Researcher: The target is photosystem I assembly protein Ycf3: MPRTQRNDNFIDKSFTVMADLILKLLPTNNQAKEAFAYYRDGMSAQADGEYAEALENYYEALNLEDDPNDRSYILYNIGLIHASNGEHDQALEYYHQALENNPRMPQALNNIAVIFHYRGEKAKETGNSRDANSYFDQAAEYWKQAISLAPNNYIEAQNWLKTTGRSNKEVFF

The starting nanobody, numbered sequentially along its chain, is: EVQLVESGGGLVQAGESLRLSCAASGSISYFLKMGWYRQPPGKQREGVAAINLPGETNYAESVKGRFAISKANAKNTVYLQMNSLRPEDTAVYYCKVKQDGLNYWGQGTQVTVSS

This is the structural model for those sequences.
């Protein structure tokens, strides 16, 4: 297999595959039921590729949702929409907002890492090895934290960390 | 860039407690890691405690069970609760954060533990 074909497509596809929707448990009160209805409608629109409609529903859900954990799912899904549109800075912003509400969210950590890995590959393609290594080091830091939370899920990231010499778990940084 | 200001240091007796705070300001986005380091008199700077984004903590062996690191993300602040202090804990304590692949250090706060 040619190196360029495998390197570009395989790495990006392997590390982005986990960007799926997170399902919530059914709510128990009327305000939470209304927030859940907007959340469900946002997910349905997102699955159909109707991103403007999905975002409108997610913002309505956020306006009604008080629980930090449930807010984190909404924020994560908004981040997925931005990532799907190639709007990486906005995706990072929403993934981090999800993590502020729910710091133990390996899906968000993984997707942040995927964005930094992508930036590293782009920098490598233009010969900017210092920037490439900086982005890859950032991707590694996020993947190590995702793997710590879910050690059985990120096998390709774990392999990449090993083969690039980035698998060491540093006690202090 | 990011500026870090430590507070809460001082002179205490052995066995007492102190709580250090480190408040971040400037161009803040999100801290991947936060931590505390110390430099004892005549020694090299050494790691004390670290906390990552999910909240996982790590401690130097010499402080395990006595020190506790915590953070308040809404305040961009990291704390070090230091209990059962010993004279060998005497040092300048520095906070450190990692943001966007860069490390930022505070100016340090003196902790002196007398016998």

Modeller: All structures and binding effects here, however plausible, are computed rather than measured.

Researcher: What do L32->F in the binder's CDR1 and L53->Q in CDR2 do?

Modeller: They are predicted to diminish binding greatly. The leucines lie against target E141, Y142, Q145 and L99, whereas the variant has no reliable placement. Neither substitution can be blamed individually.

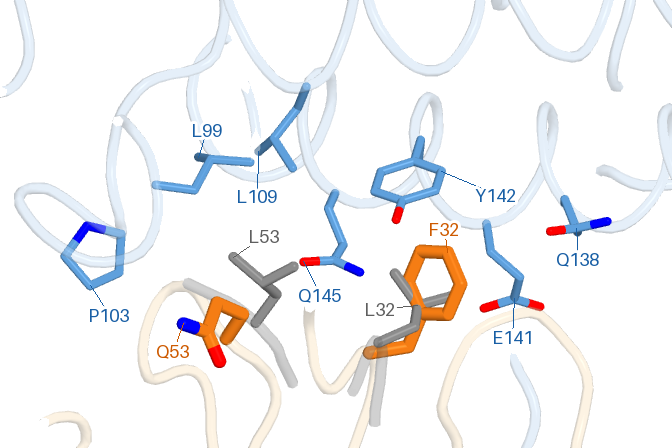
L32->F and L53->Q near target L99, Y142 and Q145, with old side chains gray, new ones orange and target residues blue. Only one of the repeated predictions is pictured each time, with dashes for its possible hydrogen bonds; the discussion ignores those that don't recur across predictions.

Researcher: And N52->G in CDR2 with D100->F in CDR3?

Modeller: That variant is a much poorer predicted binder. Binder N52 rests on target Q145, and binder D100 grazes target Q138. The new complex is too uncertain to show what replaces those contacts.

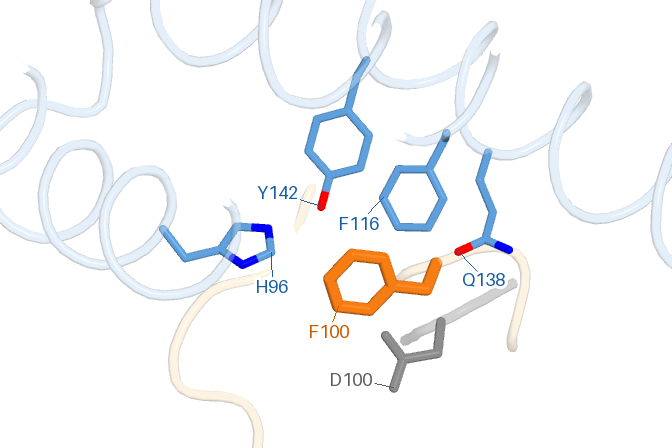
D100->F near target Q138 and Y142.

Researcher: What about L32->Q alone?

Modeller: It is predicted to diminish binding, and no dependable pose emerges. Leucine probably suits the ring of target Y142 and the carbon stems of E141 and Q145 better than a polar amide does.

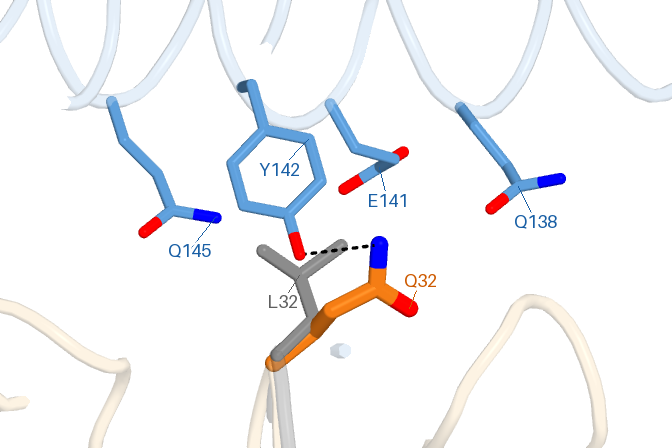
L32->Q beside target E141, Y142 and Q145.

Researcher: How does G101->P in CDR3 fare?

Modeller: It gives a better predicted binder and becomes the running best. Glycine skims target Q138 and proline only skims S134, so the benefit may come from stiffening the loop. Binder D100 settles against target Q138, and binder S29 takes over from Y30 against target E100.

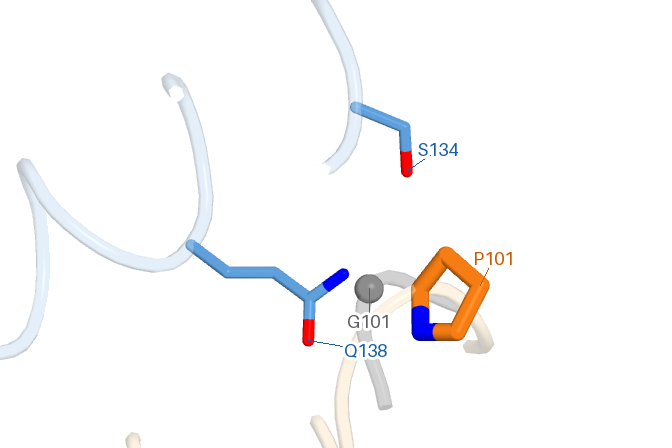
G101->P near target S134 and Q138.

Researcher: What follows from P54->S and N58->M in CDR2?

Modeller: They are predicted to diminish binding sharply. Serine keeps proline's contact with target L149 but loses Q145, and binder L53 leaves target L99 and P103. Methionine reaches target F172 as well as V171, apparently without compensating.

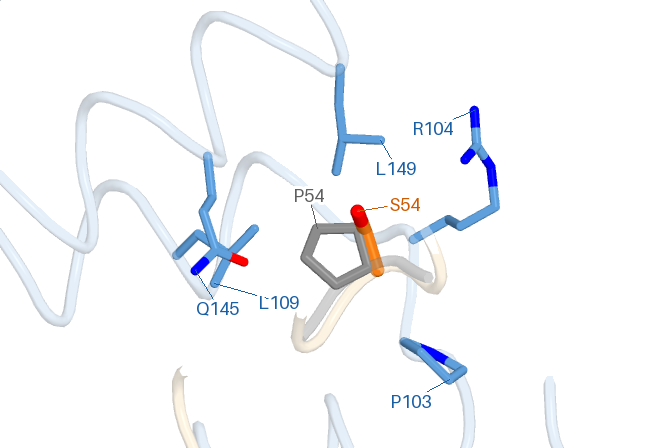
P54->S near target P103, Q145 and L149.

Researcher: And L32->S with N52->L?

Modeller: This is a far poorer predicted binder. Both original residues touch target Q145, and the variant cannot be placed with confidence. Losing binder L32 may be responsible, given L32->Q, but the pairing leaves that open.

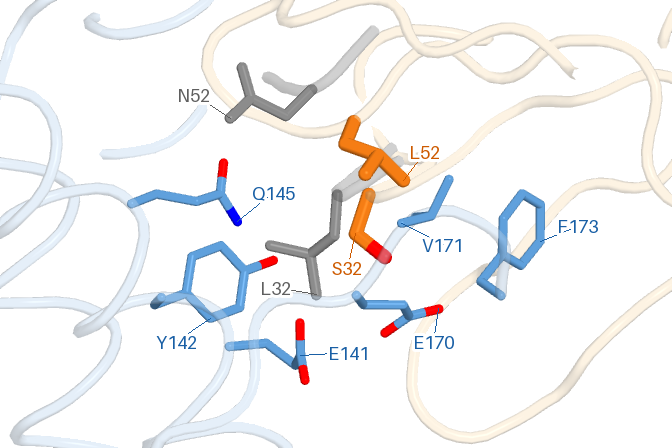
L32->S and N52->L near target Y142, Q145 and V171.

Researcher: What about Y30->W in CDR1 with E56->Q in CDR2?

Modeller: The pair is predicted to diminish binding. Tryptophan retains target H96 and gains E100, which binder S29 loses. Glutamine keeps the hydrogen bond to target S148 and also bonds to its backbone. These contacts do not clearly explain the decline.

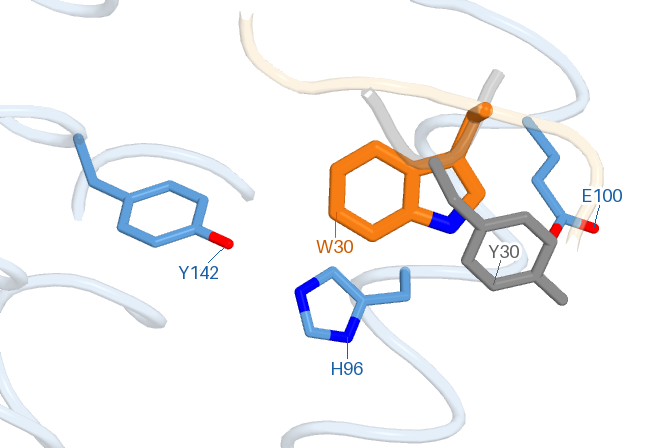
Y30->W near target H96 and E100, with the old binder laid onto the new pose.

Researcher: What does P54->N do by itself?

Modeller: It makes a much poorer predicted binder. Asparagine still meets target Q145 and L149 and adds hydrogen bonds to R104 and Q145, but binder L53 loses target P103. Stripping water from an amide beside target L149 may cost more than those bonds repay.

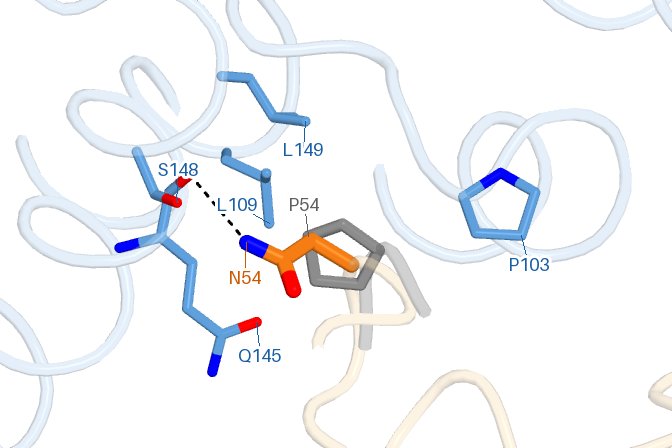
P54->N near target P103, Q145 and L149.

Researcher: And P54->I with Q99->R in CDR3?

Modeller: Together they are predicted to boost binding, and both join the running best. Isoleucine stays against target Q145 and L149 while its backbone bonds to R104 and Q145, although binder K33 loses its salt bridge to target E141. The arginine, like the glutamine before it, has no lasting target contact, so isoleucine is the likelier, though unproven, cause.

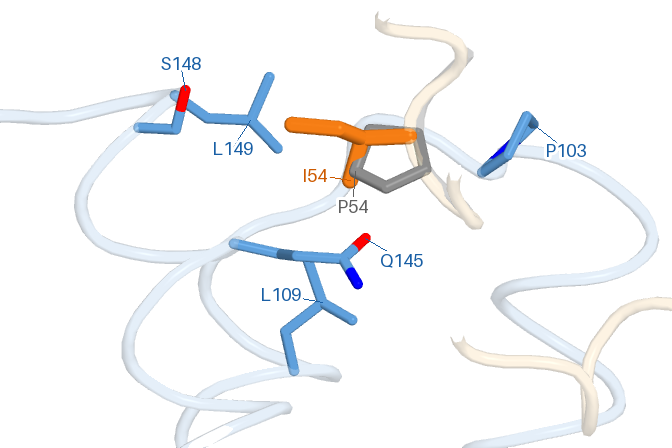
P54->I beside target Q145 and L149.

Researcher: How does I54->V compare?

Modeller: Predicted binding is essentially unchanged, and the running best keeps isoleucine. Valine makes the same contacts, suggesting that either branched, nonpolar side chain suits the surface around target L149.

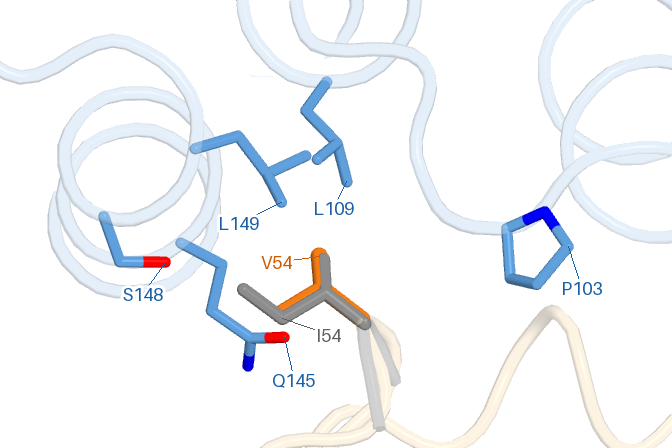
I54->V beside target Q145 and L149.

Researcher: What about L53->P?

Modeller: It is predicted to diminish binding severely. Leucine nestles among target L99, P103 and L109, with a backbone hydrogen bond to Q145. Proline merely brushes P103 and Q145, and binder S29 loses target H96 and E100. Proline's short reach and constrained backbone probably both matter.

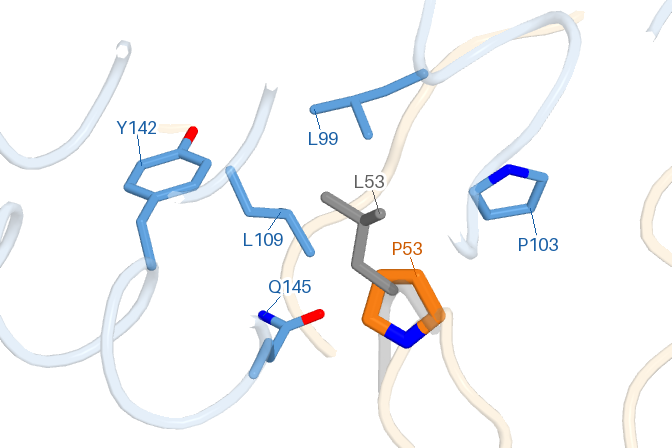
L53->P near target L99, P103, L109 and Q145.

Researcher: And Y30->N with I54->Q?

Modeller: The result is a far poorer predicted binder, with no trustworthy pose. It removes an aromatic ring from target H96 and a nonpolar group from target L149. The latter echoes P54->N, though either substitution could contribute.

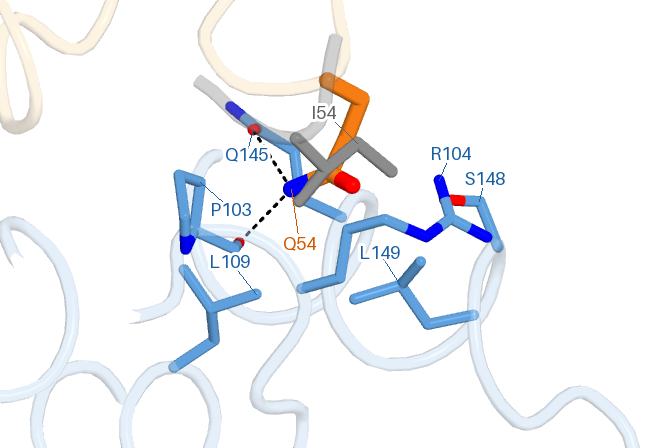
I54->Q near target R104, Q145 and L149.

Researcher: How do L32->Y and, in CDR3, V97->I fare?

Modeller: They are predicted to diminish binding. Tyrosine still lies against target E141 and Y142 but lacks leucine's backbone hydrogen bond to Q145, perhaps because its bulk shifts the loop. Binder residue 97 hardly reaches target F173 in either form.

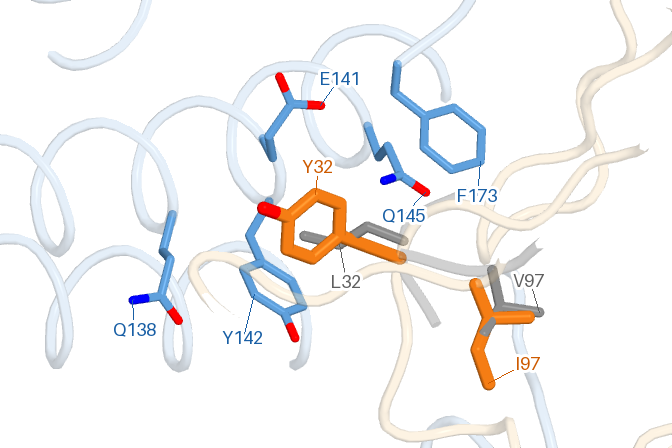
L32->Y and V97->I near target Y142, Q145 and F173.

Researcher: What about N52->L with N58->D?

Modeller: This variant is a better predicted binder and becomes the running best. Leucine keeps target Q145 and adds V171, while aspartate keeps V171 and adds F172. Binder A50 and E56 also meet target V171, though binder Y37 loses F172. Closer wrapping of the target's nonpolar tail may explain the pair's gain, which also suggests that L32->S was the trouble in the earlier N52->L variant.

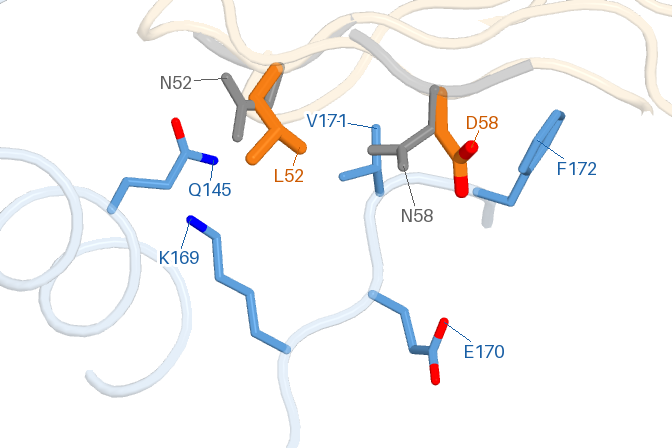
N52->L and N58->D near target Q145, V171 and F172.

Researcher: And L32->E with L52->Y?

Modeller: They are predicted to diminish binding greatly. Glutamate preserves leucine's contacts but puts a negative charge beside target E141. Tyrosine trades target Q145 and V171 for K169, and binder A50 and E56 lose V171 too. Repulsion and looser packing may both contribute.

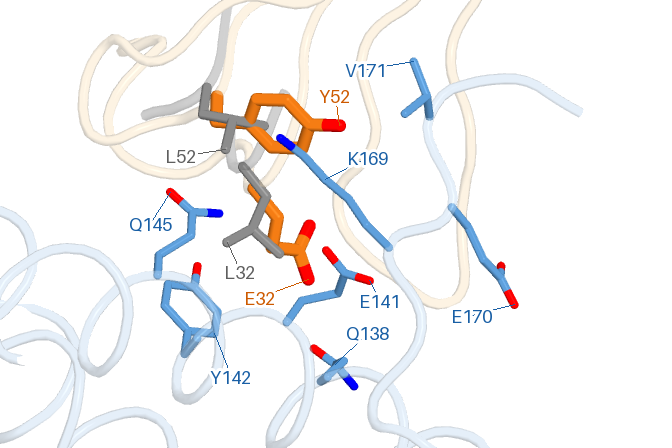
L32->E and L52->Y near target E141, K169 and V171.

Researcher: What do S27->D in CDR1 and K96->G in CDR3 do?

Modeller: They yield a poorer predicted binder. Serine scarcely meets target E100, whereas aspartate presses a like charge against it. Glycine gives up lysine's packing on target F173 and the hydrogen bond to its backbone. Either could be costly, even though other binder residues move against F173.

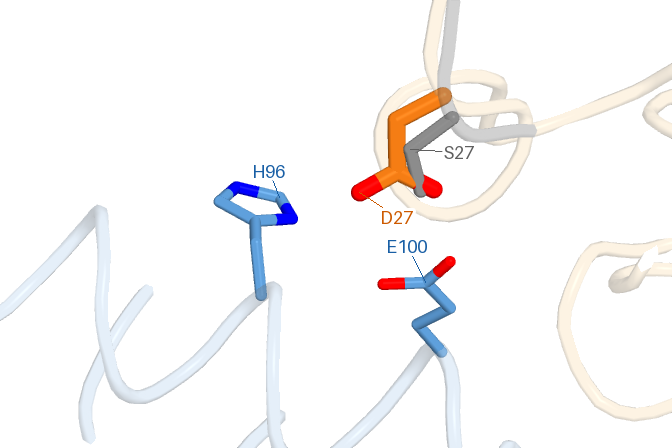
S27->D near target H96 and E100.

Researcher: And S29->Q in CDR1?

Modeller: It is predicted to diminish binding. Glutamine touches target H96 and E100 but loses serine's side-chain hydrogen bond to the H96 backbone and its contact with target L99. A small hydroxyl seems to fit better against this helix.

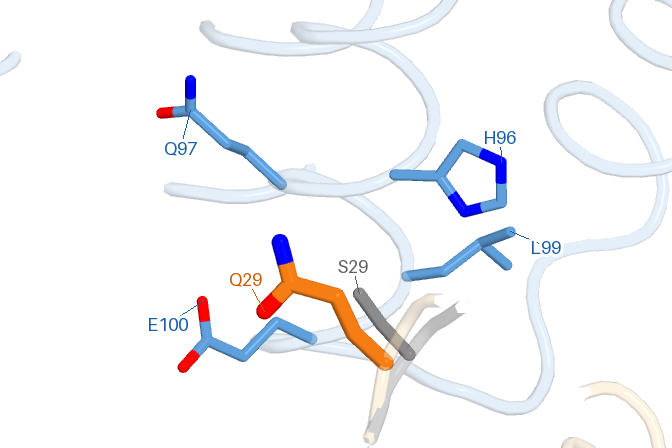
S29->Q beside target H96, L99 and E100.

Researcher: Which design comes out best overall?

Modeller: The one carrying N52->L, P54->I, N58->D, Q99->R and G101->P, a far better predicted binder than the start, with a confidently modelled interface: EVQLVESGGGLVQAGESLRLSCAASGSISYFLKMGWYRQPPGKQREGVAAILLIGETDYAESVKGRFAISKANAKNTVYLQMNSLRPEDTAVYYCKVKRDPLNYWGQGTQVTVSS

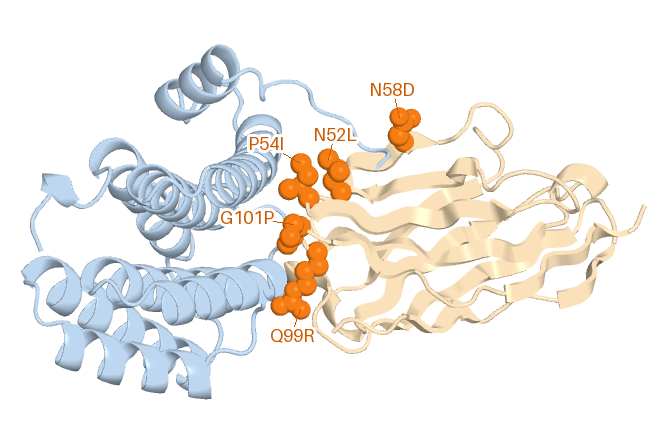
The whole final complex, with the target pale blue, the binder pale orange and side chains that differ from the start as orange spheres.

Researcher: What does this target want from a binder?

Modeller: The predictions favor nonpolar side chains around target Q145, supported by backbone hydrogen bonds: binder L32 against target E141 and Y142, binder L53 by target P103, and isoleucine or valine at binder position 54 against target L149. At the tail, they favor binder L52 with D58 over target V171 and F172, while binder K33, Y37, K96 and K98 hold target F173. They also favor a small serine at binder position 29 beside target H96, and proline at binder position 101.

They disfavor replacing binder L32, proline at 53, polar side chains at 54 and glutamine at 29. Acidic groups beside target E100 or E141 also look unhelpful, though that evidence comes only from paired substitutions.